The nanobody covered a mostly helical surface of an HPt domain-containing protein from Nocardioides, where alanines, leucines and a valine lay among arginines and glutamines. All structures and binding outcomes described here were computed, not measured.

Target sequence: MQLPPTPAIAGLDVERLDELRDLDPGNTTYLDRALANFVRNSLEAPAKFREIIADGDAAQLRASAHRLLGSALNLGTVVAVEPLRALEAHADSGTTAGAELLVPAADGALRRGRAQLALYQATYQAMGVDPAHSA

Starting nanobody: QVQLVESGGGLVQAGGSLRLSCAASGFTGIPVFMTWYRQAPGKEREWVAAINLLGGSTHYADSVKGRFTISRDNAKNTVYLQMNSLKPEDTAVYYCNVDAIDRDLIVYEYWGQGTQVTVSA

In silico complex, binder last:
């Protein structure tokens, strides 16, 4: 079944998400899994960043921010991109000193992204109940 | 006014069970995501379980997976956390956290006041 384009949701690249949704029509397993992974990883991330920063491990901070940034880009979570790049760039300078000041913005953006993705997921889950199927 | 009221906390022996409730009211936006957090004395607040309030998808921290179950009753605007096989390390104040989206797609965060769970050895 071909689903209609999702209406714009500020902070999300819904065209990217629709591409992921439509990769295997009628089967959203890949997208459901990617969303679940992002929810879990983004919920863990603020505490994990603070622990890494307190440990002074710039390489680990960079790797953790980079991984989550990749997930956000894959899912079109535009709101999280700039704060995660800021953490990554700070860590690239070779220090974690001062990076704790960047964590609140990343946390807030990840929270907004999770809420926006929850709204998106509901749109295709509602559409998965085909009117012809529910009759 | 938005209100989140947690209940169901208490004292229980290790291996026991409790069910927490988070009753929500007063939203002008749409609640879309709810997370249970917990905080033990001297520790940072950590997430425990989360649910997409629109679609019902659930998520669990590794430390509680298989023991805790998050669920919802949208008719009552209430989210539950069924906690089984409780361990002393589950002792904490448990907080309800809700994200809601308004018409302008602005996300608002709300917290309850917390409910104490104490698991004795």
């Amino acid at each position: 079944m071909q689903l209609p384009p999702t209406p714009a949701i500020a902070g999300l690249d819904v065209e990217r998400l629709d591409e992921l949704r439509d990769l295997d029509p009628g089967n959203t397993t890949y997208l459901d899994r990617a969303l679940a992974n992002f929810v879990r990883n983004s919920l863990e991330a603020p505490a994990k960043f603070r622990e890494i920063i307190a440990d002074g491990d710039a390489a680990q901070l960079r790797a953790s921010a980079h991984r989550l940034l990749g997930s956000a880009l894959n899912l079109g979570t535009v709101v999280a991109v700039e704060p995660l790049r800021a953490l990554e760039a700070h860590a690239d300078s070779g220090t974690t000193a001062g990076a704790e000041l960047l964590v609140p913005a990343a946390d807030g953006a990840l929270r907004r992204g999770r809420a926006q993705l929850a709204l998106y997921q509901a749109t295709y889950q509602a559409m998965g109940v085909d009117p012809a199927h529910s009759a | 006014q938005v209100q989140l009221v947690e209940s169901g906390g208490g004292l229980v022996q290790a291996g026991g069970s409790l069910r927490l409730s988070c009753a929500a009211s007063g939203f002008t936006g749409i609640p879309v995501f709810m997370t249970w957090y917990r905080q033990a004395p001297g520790k940072e607040r950590e997430w425990v379980a989360a649910i997409n309030l629109l679609g019902g998808s659930t998520h669990y921290a590794d430390s509680v997976k298989g023991r805790f179950t998050i669920s919802r009753d949208n008719a009552k605007n209430t989210v539950y956390l069924q906690m089984n096989s409780l361990k002393p390390e589950d002792t904490a104040v448990y907080y309800c956290n809700v994200d809601a989206i308004d018409r302008d797609l602005i996300v608002y965060e709300y917290w309850g006041q917390g409910t104490q769970v104490t698991v004795s050895a």

Residues are numbered sequentially along each chain, not by an antibody scheme. At the start, the binder's CDR1 touched target Val39, Arg114 and Ala115, while CDR2 reached from Ala36 and Val39 to the stretch between Ala118 and Ala122. CDR3 surrounded target Arg111 and continued along that helix, and the binder's framework contributed Glu44 and Trp47. Each step added one mutation to the template, the best design up to that point.

With Thr35→Glu in CDR1, the binder's predicted engagement with the target faded. The threonine had only grazed target Leu43, whereas the glutamate packed against it and formed a salt bridge with Arg111. However, binder Glu44 lost its salt bridge to target Arg50, and binder Asp62 came near the like-charged target Glu44. These costs may have outweighed the new ion pair.

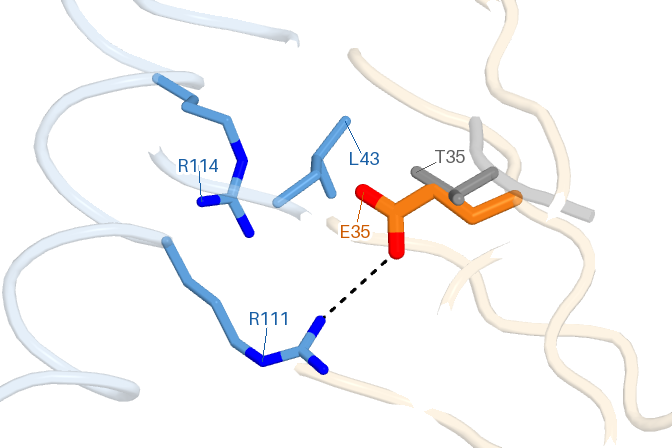
Thr35→Glu, with the old side chain in gray, the new one in orange, and target Leu43, Arg111 and Arg114 in blue. In every panel, a dashed line is a polar contact in that particular model; the text goes by what most predictions agree on, which may be fewer bonds.

Per the model, binding after Leu54→Asp in CDR2 moved sharply downward from the template. The leucine had rested on target Leu119 and Ala122, and the aspartate kept only Ala122. A short, charged side chain was probably a poor match for this nonpolar patch, which offered little to replace the water around a carboxylate.

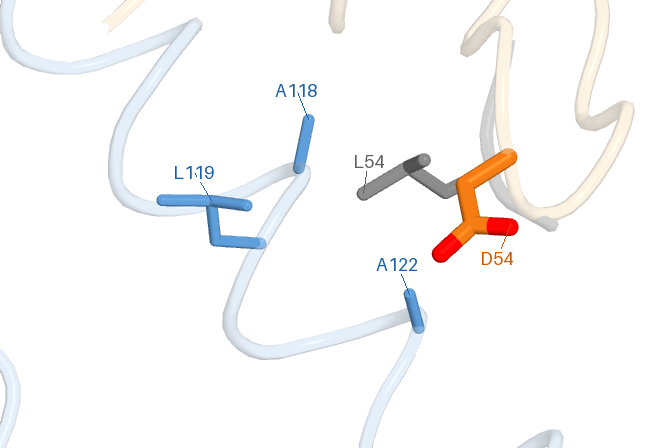
Leu54→Asp beside target Ala118, Leu119 and Ala122.

Once Leu54→Met was introduced, the nanobody became a weaker binder in the prediction. Methionine lay against target Leu119 and Ala122 just as leucine had, so the contacts did not explain the loss. One possibility is that a flexible, unbranched chain fitted the patch less snugly.

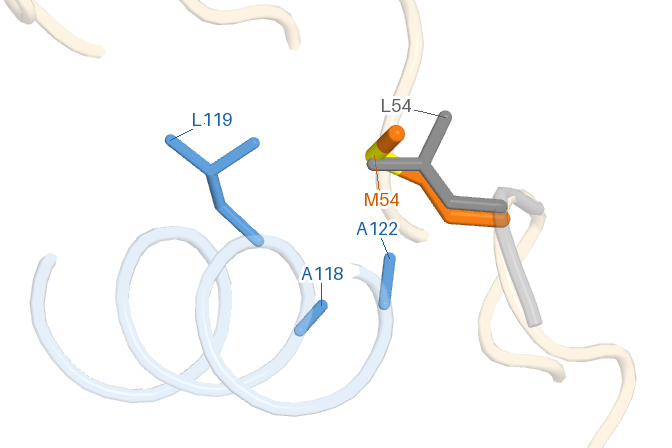
Leu54→Met with target Ala118, Leu119 and Ala122.

The Asn52→Leu variant's modelled engagement fell steeply. This CDR2 asparagine had packed against target Ala118 and made hydrogen bonds to that residue's backbone and to Gln121. Leucine, similar in size but unable to form side-chain hydrogen bonds, merely brushed target Val39 and Gln121. Binder Phe33 picked up target Leu43, apparently too little to replace a polar anchor.

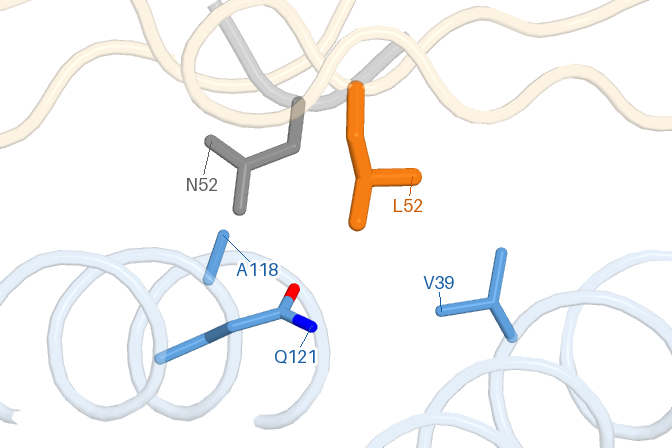
Asn52→Leu among target Val39, Ala118 and Gln121.

Computed binding after Leu54→Ile dropped far below that of the template. Isoleucine retained target Ala122 but lost Leu119. The two isomers are similarly hydrophobic, which pointed to shape as the cause: isoleucine branches next to the backbone, while leucine carries its bulk farther out.

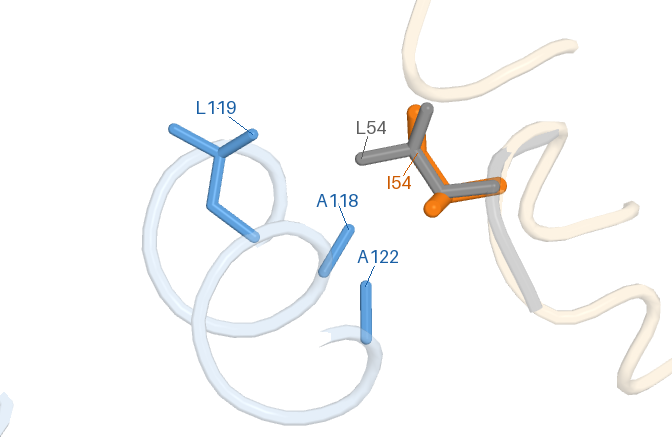
Leu54→Ile facing target Ala118, Leu119 and Ala122.

With Ile101→Tyr in CDR3, the nanobody was predicted to bind neither more tightly nor more weakly. The isoleucine had contacted target Ala115 and Leu119, and the tyrosine met only Leu119. Its broad ring may have made up for the lost alanine contact. The template kept isoleucine.

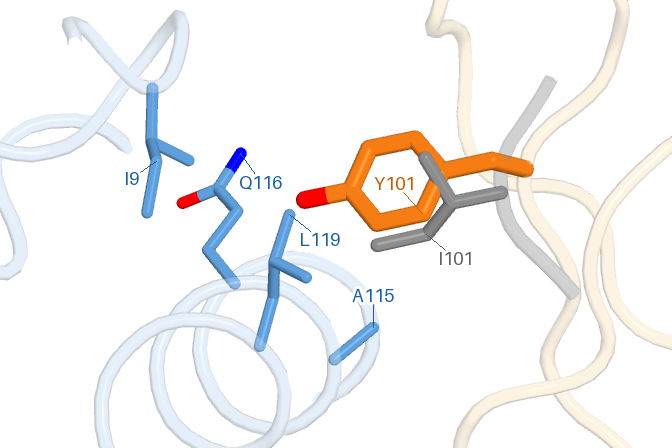
Ile101→Tyr near target Ile9, Ala115, Gln116 and Leu119.

The His59→Arg variant's expected hold on the target weakened greatly. In CDR2, the histidine had sat against target Ala36 and Val39. Arginine left both for target Arg40, which in turn lost its contact with binder Trp47. A compact ring probably suited the small nonpolar residues better than a long, positive chain that ended up beside another arginine.

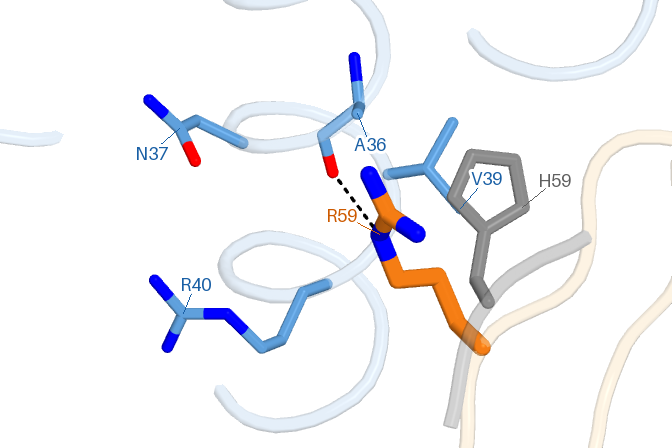
His59→Arg with target Ala36, Asn37, Val39 and Arg40.

Per the model, binding after Ser57→Ile in CDR2 moved upward, and this variant became the template. Serine had scarcely reached target Gln121 and Gln125, but isoleucine settled against Gln121. Glutamine has methylene groups beneath its polar tip, and these plausibly gave the larger, nonpolar side chain a surface to lean on.

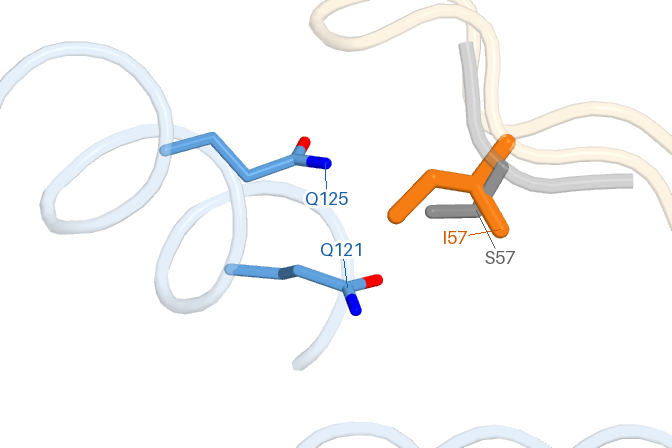
Ser57→Ile beside target Gln121 and Gln125.

Once Val32→Ile was introduced into CDR1 of the new template, the design became a weaker predicted binder. Isoleucine preserved valine's contact with target Ala115 and added Leu119, but binder Asn52 lost its hydrogen bond to target Gln121. The extra bulk may have nudged the interface enough to disturb a more valuable polar contact.

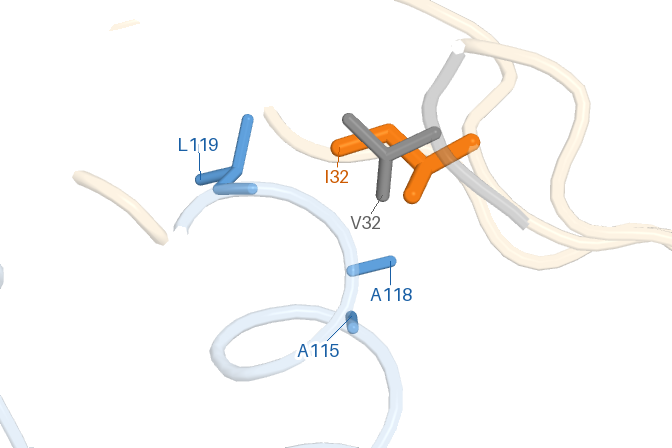
Val32→Ile with target Ala115, Ala118 and Leu119.

The Ile57→Leu variant's computed engagement faded markedly. Where isoleucine had pressed against target Gln121, leucine only skimmed Gln121 and Gln125, much as serine had. Hydrophobicity alone therefore seemed insufficient here, and branching close to the backbone may have been what held the side chain against the helix.

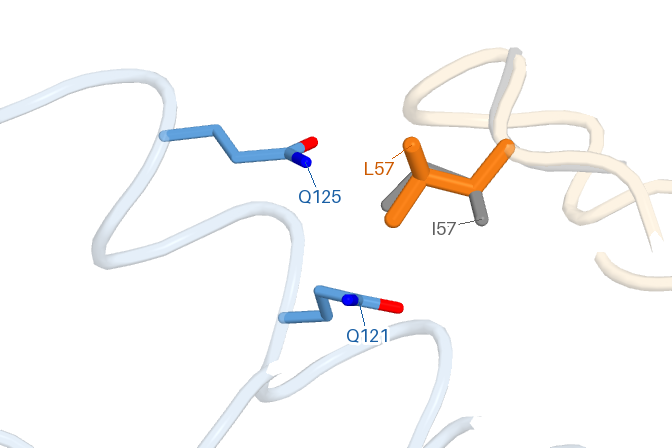
Ile57→Leu next to target Gln121 and Gln125.

Modelled binding after Phe33→Tyr in CDR1 moved neither up nor down, and the template was unchanged. Tyrosine kept the ring's contacts with target Val39 and Arg114 and added Ala118. Binder Leu54 also gained that alanine, while binder Asn52 stopped packing against it and the salt bridge from binder Glu44 to target Arg50 disappeared. Gains and losses may have roughly cancelled.

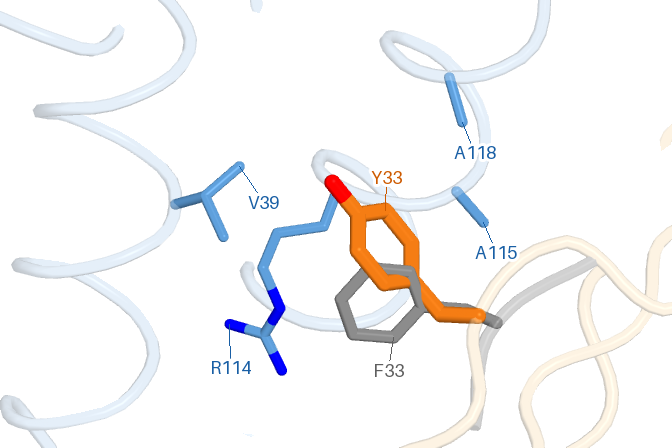
Phe33→Tyr among target Val39, Arg114, Ala115 and Ala118.

With Ile106→Gly in CDR3, the nanobody became a tighter binder in the model, and the mutation was carried forward. The isoleucine had made no lasting target contact, and glycine came only marginally within reach of Ala10. The larger changes lay elsewhere: binder Arg103 formed a hydrogen bond to the backbone of target Pro7, binder Ile101 met target Gln116, and binder Val32 met target Ala118, while binder Leu105 left target Ile9 and Ala10. Glycine's backbone freedom probably let the loop settle differently.

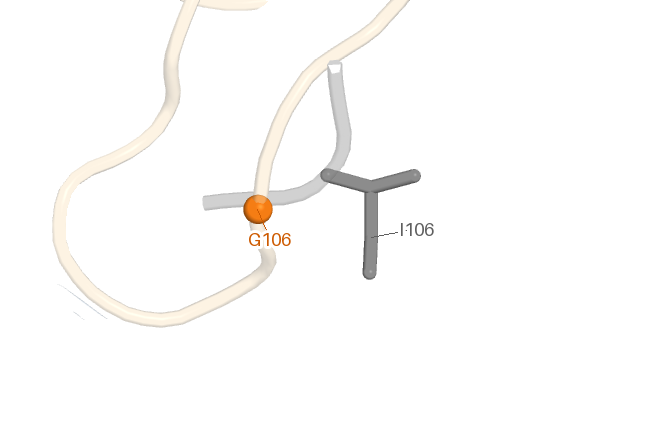
Ile106→Gly, with no target residue close enough to be drawn.

The Gly55→Ser variant's predicted engagement intensified, and this CDR2 mutation joined the template. Glycine had hardly touched target Gln125, whereas serine packed against it, as binder Ile57 now did too. Binder Asn52 regained its hydrogen bond to the backbone of target Ala118, and binder Leu105 returned to target Ala10, although the new packing by binder Val32 and Ile101 from the previous step lapsed. A small polar side chain seemed to fill a gap beside the glutamine without crowding the loop.

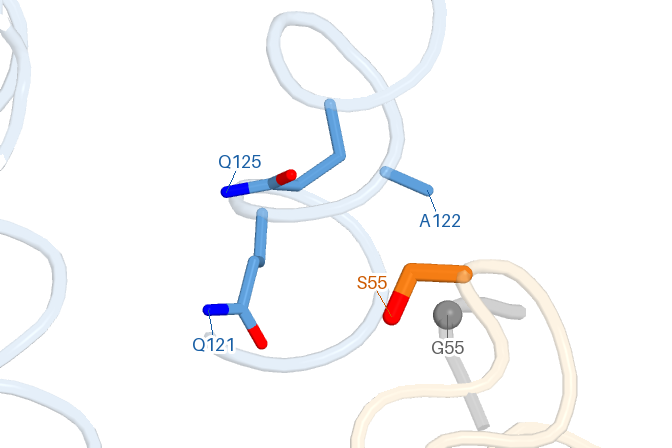
Gly55→Ser near target Gln121, Ala122 and Gln125.

Computed binding after Glu109→Met in CDR3 stayed about level with the template, which kept glutamate. Methionine still lay along target Arg111 but could not form the salt bridge. The charge may have been dispensable because binder Asp99 already paired with the same arginine.

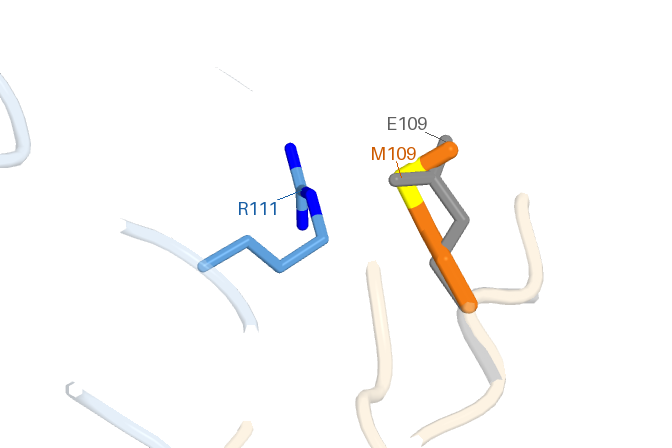
Glu109→Met beside target Arg111.

Once Thr35→Asn was introduced, the nanobody was expected to bind more weakly. Both side chains made only glancing contact with target Leu43. Binder Tyr37 gained a hydrogen bond to target Arg111, but binder Asn52 lost its packing and backbone hydrogen bond at target Ala118. As with glutamate at this position, the salt bridge to target Arg50 broke and binder Asp62 approached target Glu44, suggesting that threonine mattered indirectly, through how the binder sat.

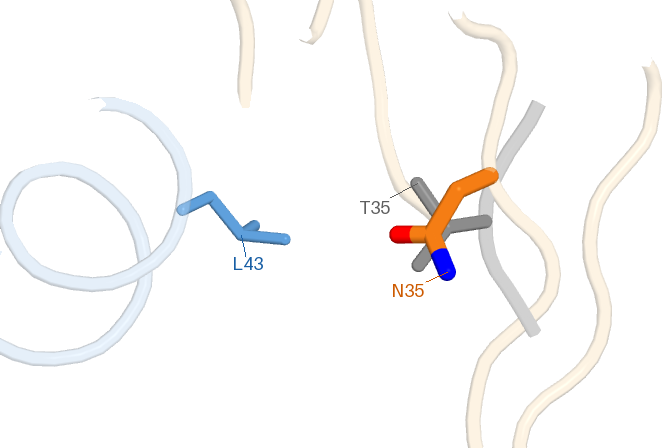
Thr35→Asn with target Leu43.

When Leu54→Ile was made on the updated template, modelled engagement again fell steeply. Isoleucine once more held target Ala122 without Leu119, and binder Ser55 also lost target Gln125. CDR3 exchanged its contact with target Ala10 for others at Pro7, Ala8 and Gln116, apparently without compensating. The same result in both backgrounds supported a specific need for leucine's shape.

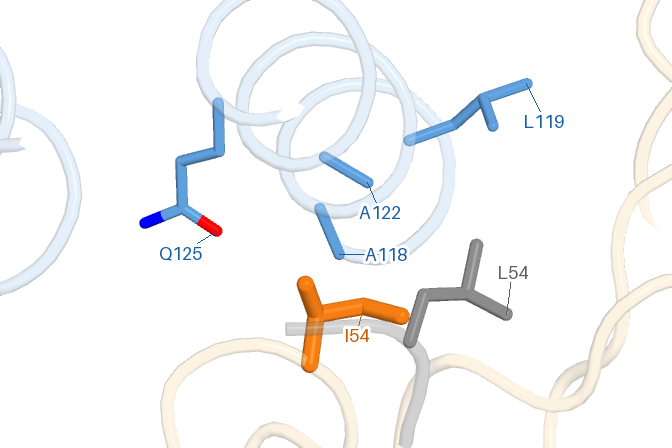
Leu54→Ile with target Ala118, Leu119, Ala122 and Gln125.

The best design combined Ser57→Ile, Ile106→Gly and Gly55→Ser. It was predicted to bind far better than the starting nanobody, and its interface was modelled with confidence.

Final nanobody: QVQLVESGGGLVQAGGSLRLSCAASGFTGIPVFMTWYRQAPGKEREWVAAINLLSGITHYADSVKGRFTISRDNAKNTVYLQMNSLKPEDTAVYYCNVDAIDRDLGVYEYWGQGTQVTVSA

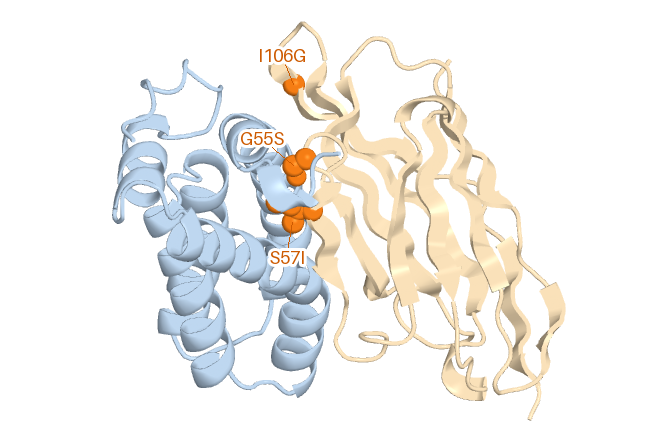
The whole final complex, with the target in pale blue, the binder in pale orange and the side chains that differ from the start as orange spheres.

Against this target, the predictions favored a closely fitted CDR2. That meant binder Asn52 for hydrogen bonds to target Ala118 and Gln121, Leu54 across target Leu119 and Ala122, and a compact His59 against target Ala36 and Val39. A small Ser55 and a β-branched Ile57 extended the binder over target Gln121 and Gln125. In CDR3, the predictions favored a flexible glycine at 106 and tolerated tyrosine at 101 and methionine at 109, while CDR1 accepted either phenylalanine or tyrosine at 33. Binder Trp47 on target Arg40, Leu43 and Glu44, and binder Asn97 and Asp99 on target Arg111, also formed part of the interface, though no step tested them.

The predictions disfavored aspartate, methionine or isoleucine at binder position 54, leucine at 52 or 57, arginine at 59, isoleucine at 32, and glutamate or asparagine at 35. Overall, they rewarded side chains of the right shape that added contact while preserving the hydrogen bonds of binder Asn52.